The nanobody in this study covers a mostly helical patch on a MazG nucleotide pyrophosphohydrolase family protein from Eubacteriales. The surface mixes aromatic side chains with charged and polar ones and includes a short loop. All structures and effects on binding described here come from modelling, and none has been tested experimentally.

Target sequence: MDDFSINEMHEMQRALQEKYKDIWEGISPEVGKNKLLWMIGEIGEVIDIIKKHGGETACKDAELREQLVEELADVLMYYNDVLLCYGISAEELKQSYAHKFEKNMERW

Starting nanobody: EVQLVESGGGLVQAGGSLGLSCSASGLFVSINTMGWYRQAPGKQREFVARIKSNGTIKYADTVKGRFTISRDNAKNTVYLQMNSLKPEDTAVYYCSSVPPYRDPYWGQGTLVTVSS

Numbering is sequential along each chain and follows no antibody scheme. Every substitution is in the nanobody, and each variant is built on and compared with the current lead, initially the starting design.

## T33I and S53N

What happens when T33I in CDR1 is paired with S53N in CDR2? Both original residues hydrogen-bond to target E25, and T33 also bonds to the target's I23 backbone. The pair is predicted to impair binding severely. No reliable pose emerges, so lost hydroxyl bonds are a possible cause, but neither substitution can be singled out.

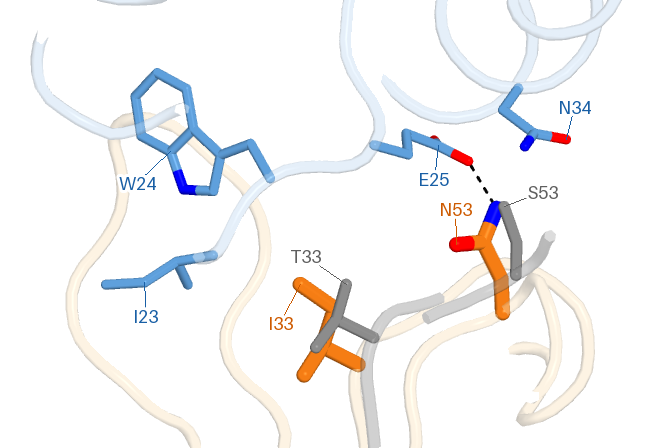
T33I and S53N beside target I23, W24, E25 and N34, with old side chains gray, new ones orange and target residues blue. In every panel, a dashed line is a polar contact in that particular model; a bond that most other predictions lack is treated as absent in the text.

## S53I and P100R

Can the interface take S53I with P100R? S53 bonds to target E25, while P100 in CDR3 rests against target W24, W38 and Y78, its backbone bonding to Y78. Predicted binding falls sharply, and the model cannot place the nanobody with confidence. Isoleucine lacks serine's hydroxyl and arginine is far longer than proline, so either could be responsible.

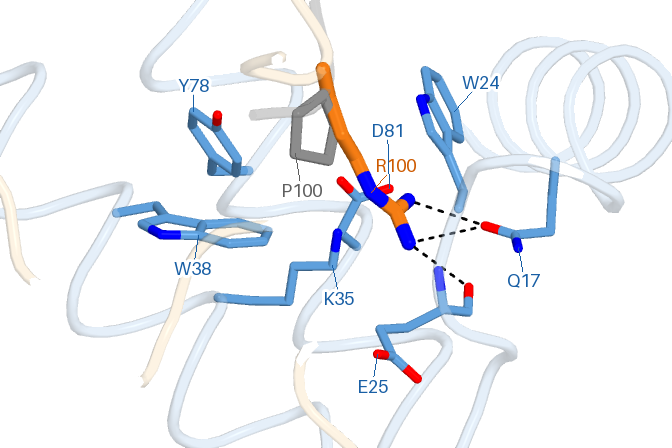
P100R with target W24, K35, W38 and Y78.

## R50K and Y101A

How do R50K and Y101A fare together? R50 in CDR2 bonds to the target's D22 backbone. Y101 in CDR3 bonds to target Q13, Q17 and D81 and lies against L16, W24, M77 and Y78. The modelled interface deteriorates badly, leaving no trustworthy pose. Removing such a well-connected ring is the likelier cause, though this pair cannot establish it.

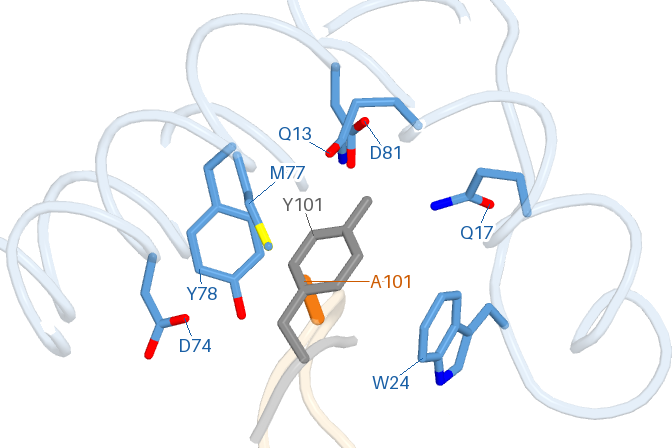
Y101A, laid onto the earlier design's pose, with target Q13, Q17, W24, M77, Y78 and D81.

## P100L

What does P100L do alone? The proline sits among target W24, W38 and Y78, with a backbone bond to Y78. The substitution is predicted to impair binding. Leucine keeps the aromatic neighbors and reaches target K35, but the Y78 bond disappears, as do bonds from nanobody T33 and S53 to target E25. The larger hydrophobic group may nudge the loops out of position.

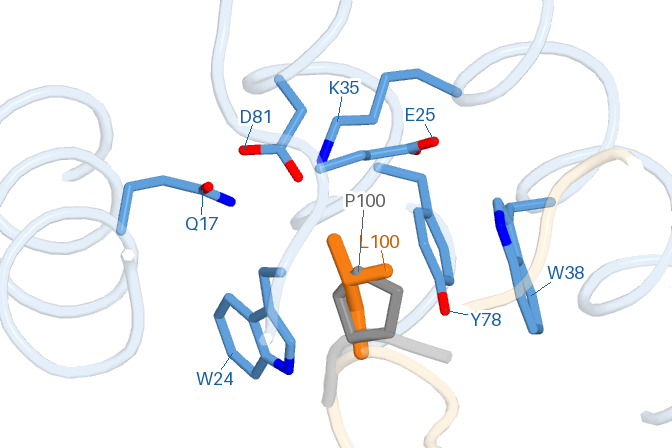
P100L with target W24, K35, W38 and Y78.

## K52R

Can arginine stand in for lysine through K52R? K52 in CDR2 bonds to the backbone of target K21 and W24 and lies against E25. Predicted binding weakens, and the pose is uncertain. The charge is unchanged, so lysine's compact tip may simply fit these backbone oxygens better than a broad guanidinium group.

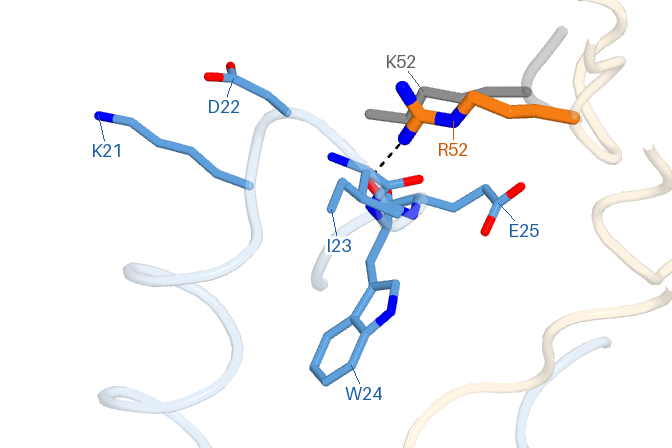
K52R beside target K21 through E25.

## P99Q and R102I

What follows from P99Q and R102I in CDR3? P99 only grazes target W24 and Y78, while R102 forms salt bridges with target E42 and E45. The modelled interface improves, and this variant becomes the current lead.

Q99 lies against target W38 and bonds to Y78, and I102 rests on E42. Engaging the aromatics may outweigh the lost salt bridges, which often contribute little when exposed to water, but the credit belongs to the pair.

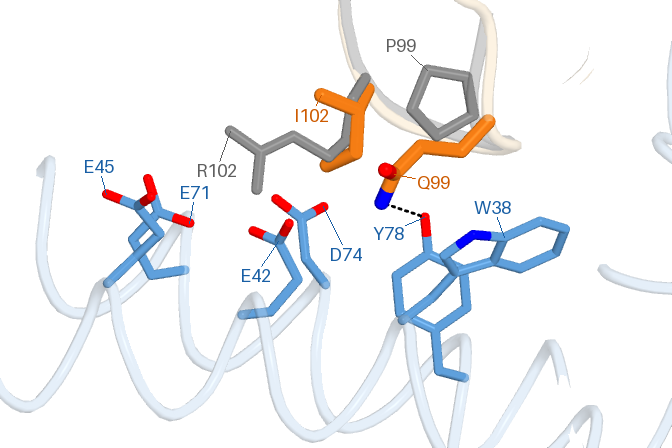
P99Q and R102I with target W38, E42, E45 and Y78.

## T33H

How does a ring fit at T33H? In the current lead, T33 bonds to the target's I23 backbone. The change is predicted to impair binding. Histidine leans on target E25 instead, nanobody R50 loses its bond to the target loop, and K52 switches backbone partners. The extra bulk appears to rearrange the surrounding network.

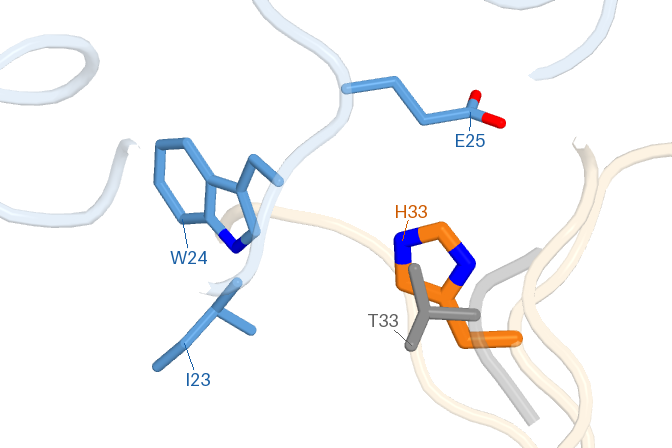
T33H with target I23, W24 and E25.

## I31V and Y101T

What comes of the smaller side chains in I31V and Y101T? I31 in CDR1 touches target N34, L37 and W38, while Y101 reaches from target W24 to Q13 and D81. Predicted binding drops steeply. Valine keeps isoleucine's partners, but threonine touches only target D74, M77 and Y78 and loses the hydrogen bonds. That points toward position 101, without isolating it.

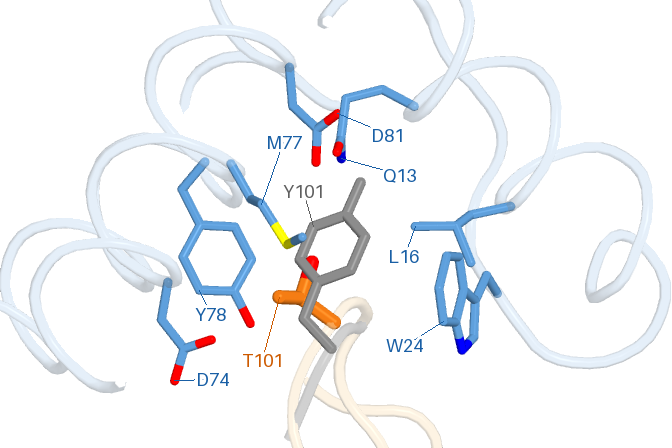
Y101T with target Q13, L16, W24, D74, M77, Y78 and D81.

## Q99R and I102P

How does CDR3 respond to Q99R with I102P? Q99 contacts target W38 and Y78, and I102 rests on target E42. The modelled interface deteriorates. Arginine keeps glutamine's contacts and adds a salt bridge to E42, but proline hardly reaches the target, and nanobody N32, T33 and R50 lose hydrogen bonds. Proline's constrained backbone could be shifting the fit.

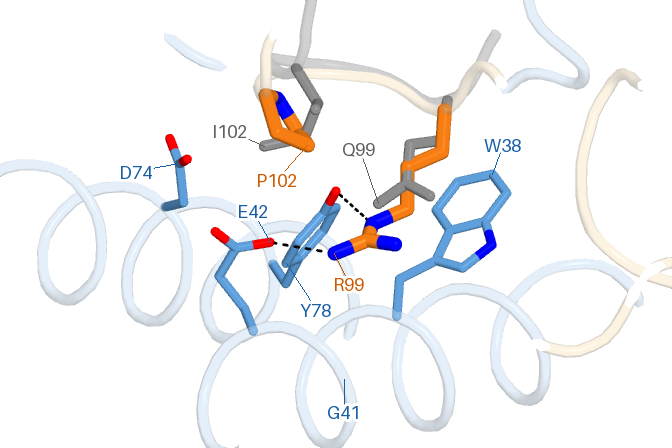
Q99R and I102P with target W38, E42, D74 and Y78.

## Q99N

Does side-chain length matter in Q99N? Glutamine lies on target W38 and bonds to Y78. Predicted binding is essentially unchanged, and Q99 stays. Asparagine keeps W38 but loses the Y78 bond, while nanobody Y101 regains one to target Q17. The Y78 bond from this position therefore seems dispensable.

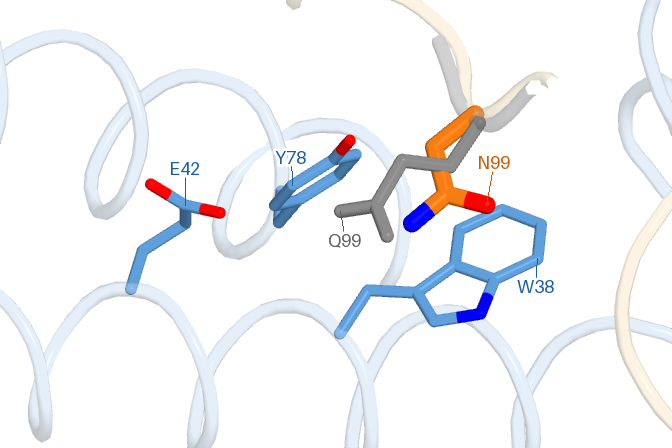
Q99N with target W38, E42 and Y78.

## I57L and Q99R

What if I57L accompanies Q99R? I57 in CDR2 has no lasting target contact, while Q99 meets target W38 and Y78. The modelled interface holds about level, and neither change is kept. Leucine also stays clear of the target, and arginine retains W38 while trading the Y78 bond for a salt bridge to target E42. This suggests that I102P was the costlier change in the earlier pairing.

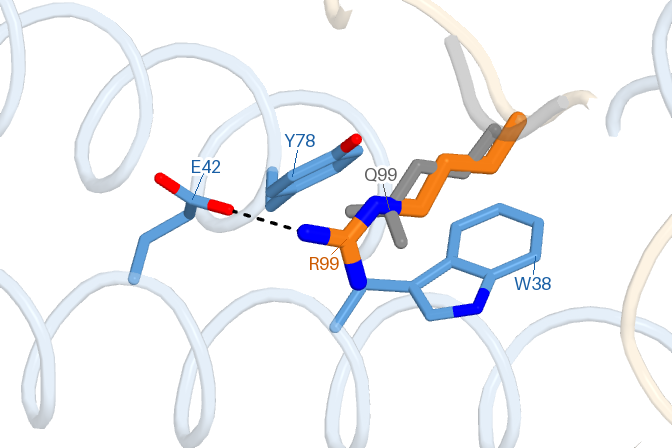
Q99R with target W38, E42 and Y78.

## N54L and V98A

Where do N54L and V98A take the design? N54 in CDR2 only brushes target E25, and V98 in CDR3 rests against target I23. Together they are predicted to improve binding, giving a new current lead.

Leucine lies along target E25, E30 and V31, and its backbone bonds to E25, while alanine largely lets go of I23. Covering V31 and the carbon stems of the glutamates plausibly explains the gain, although neither substitution is tested alone.

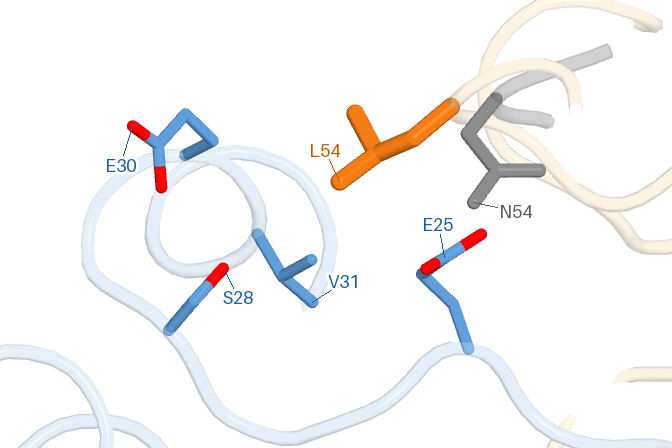
N54L with target E25, S28, E30 and V31.

## K58P and Y101D

What is the effect of K58P with Y101D? K58 in CDR2 scarcely meets target D22, whereas Y101 contacts target Q13, L16, W24, M77, Y78 and D81. The pair is predicted to impair binding. Proline makes no consistent contact. Aspartate keeps Q13, M77 and Y78 but loses L16 and W24 and brings negative charge close to D81, so repulsion and lost packing may both contribute.

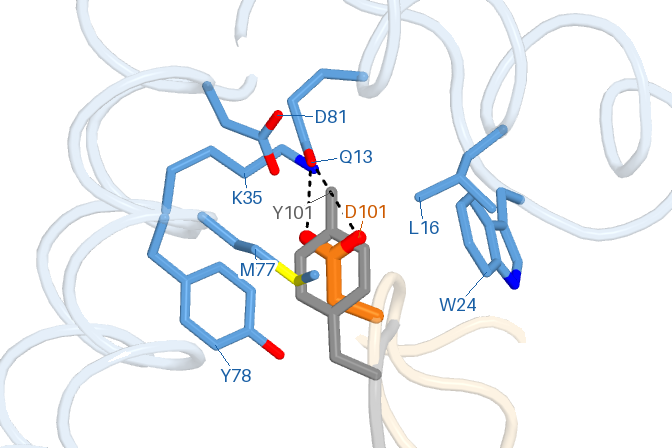
Y101D with target Q13, L16, W24, M77, Y78 and D81.

## K52L and Q99W

How do the hydrophobic substitutions K52L and Q99W behave? K52 runs along the target from D22 to E25 and bonds to the K21 and W24 backbone, while Q99 contacts target W38 and Y78. The modelled interface deteriorates greatly. Leucine touches only E25, and tryptophan only W38. Since position 99 has already tolerated losing its Y78 bond, the missing lysine is the stronger suspect, though tryptophan's bulk could also matter.

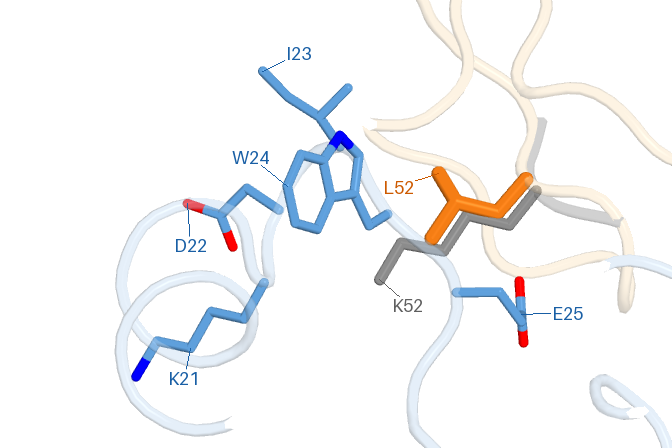
K52L beside target K21 through E25.

## I31M

What does a flexible chain do at I31M? The isoleucine touches target N34, L37 and W38. Predicted binding barely moves, and I31 is retained. Methionine keeps N34 and L37, swaps W38 for target K33 and gains a backbone bond to N34, apparently an even exchange.

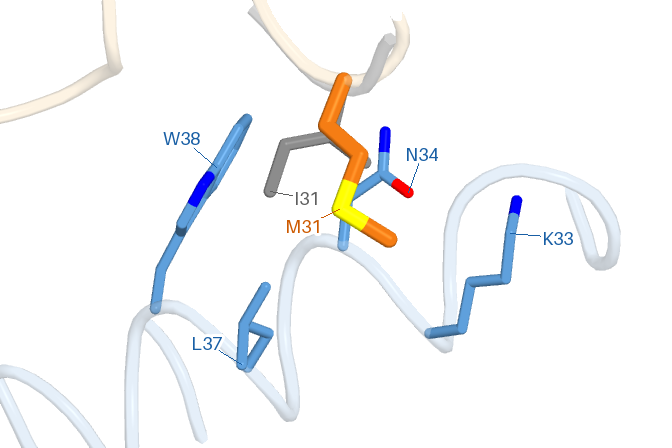
I31M with target K33, N34, L37 and W38.

## P100D

How does P100D sit among the aromatics? Proline here touches target W24 and W38, with its backbone bonded to Y78. The substitution is predicted to improve binding and joins the current lead.

Aspartate preserves those contacts and adds a salt bridge to target K35 and a hydrogen bond to Q17. Nanobody I31, N32 and Y101 also gain bonds. A short acidic side chain seems to satisfy the polar groups beside the rings, enough to offset the nearby negative charge of target D81.

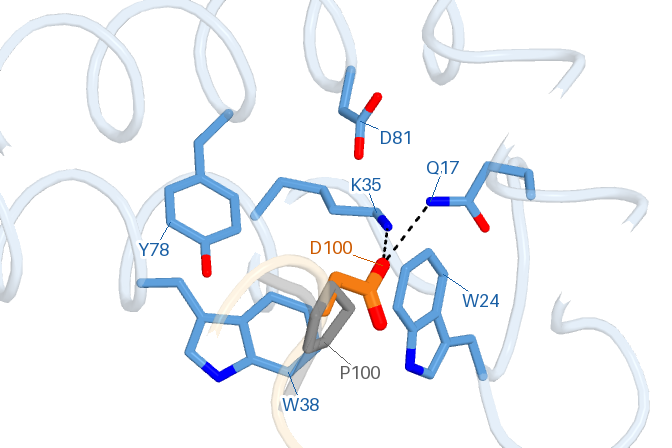
P100D with target Q17, W24, K35, W38, Y78 and D81.

## R50I

What changes with R50I? Arginine bonds to the target's D22 backbone and lies against I23. The modelled interface is about as good as before, and R50 remains. Isoleucine makes only glancing contact with either residue, so arginine's interactions appear to add little in this design.

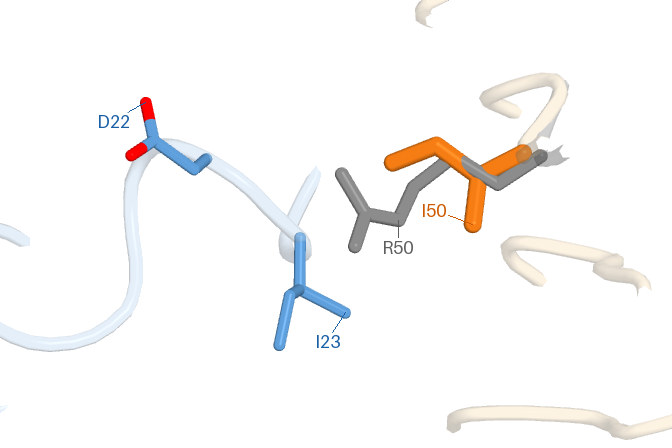
R50I with target D22 and I23.

## Q99P and D100P

What happens when Q99P and D100P restore the starting prolines? Q99 contacts target W38 and Y78, and D100's partners include target K35 and Q17. Predicted binding suffers heavily. P100 still meets the aromatics and bonds to Y78 through its backbone, but the K35 and Q17 interactions vanish, and P99 hardly touches the target. The loss probably reflects both positions.

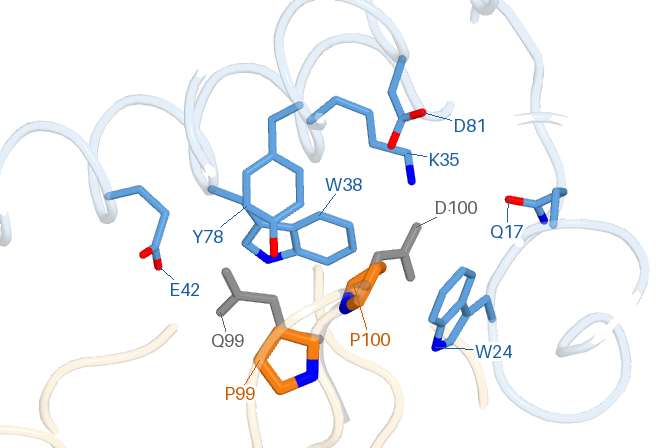
Q99P and D100P with target Q17, W24, K35, W38 and Y78.

## D100Y

How does another ring fare with D100Y? Aspartate sits against target W24 and W38, pairs with K35 and bonds to Q17 and, through its backbone, Y78. The change is predicted to impair binding severely. Tyrosine touches W24, K35, W38 and Y78 but loses the salt bridge and hydrogen bonds. As with leucine, extra bulk seems a poor trade for the backbone bond to Y78.

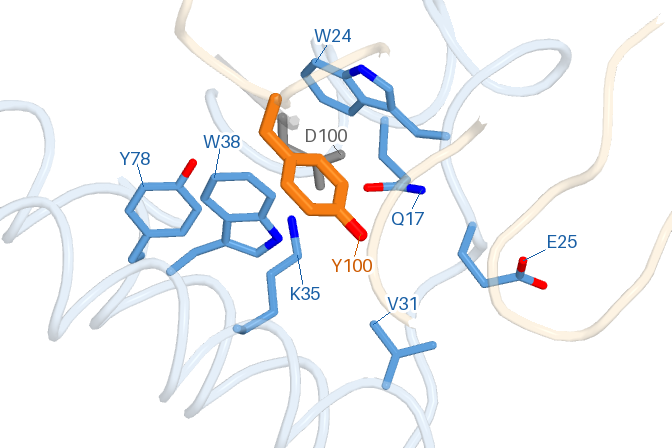
D100Y with target Q17, W24, K35, W38 and Y78.

## What this target wants

The best design carries N54L, V98A, P99Q, P100D and R102I. Its modelled pose is confident, and it is predicted to bind far better than the starting nanobody.

Final nanobody: EVQLVESGGGLVQAGGSLGLSCSASGLFVSINTMGWYRQAPGKQREFVARIKSLGTIKYADTVKGRFTISRDNAKNTVYLQMNSLKPEDTAVYYCSSAQDYIDPYWGQGTLVTVSS

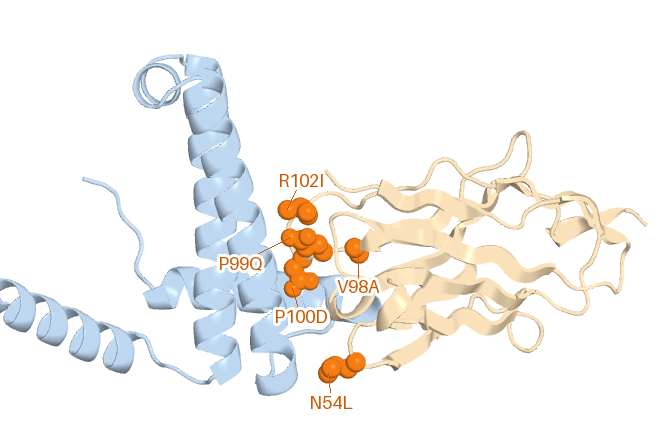
The final complex, with the target pale blue, the nanobody pale orange and side chains that differ from the start as orange spheres.

The predictions favor a CDR3 that combines aromatic packing with well-placed polar groups. Tyrosine at 101 covers target L16, W24, M77 and Y78 while bonding to Q13, Q17 and D81. Every variant replacing it scores worse, though each also carries another substitution. Position 100 does best with aspartate, which reaches target K35 and Q17 while keeping the backbone bond to Y78. Position 99 accepts glutamine, asparagine or arginine against target W38.

Along the target's K21 to E25 stretch, the models favor lysine at nanobody position 52 and small hydroxyl side chains at 33 and 53, although serine 53 is only ever changed in pairs. Leucine at 54, introduced with alanine at 98, extends coverage to target V31, and isoleucine or methionine at 31 suits target L37. Arginine at 50 appears optional, and the design advances without the salt bridges from 102.

The predictions argue against bulky side chains at 100, histidine at 33 and arginine at 52. With less certainty, they also disfavor leucine at 52, small or acidic residues at 101, and proline at 99 or 102.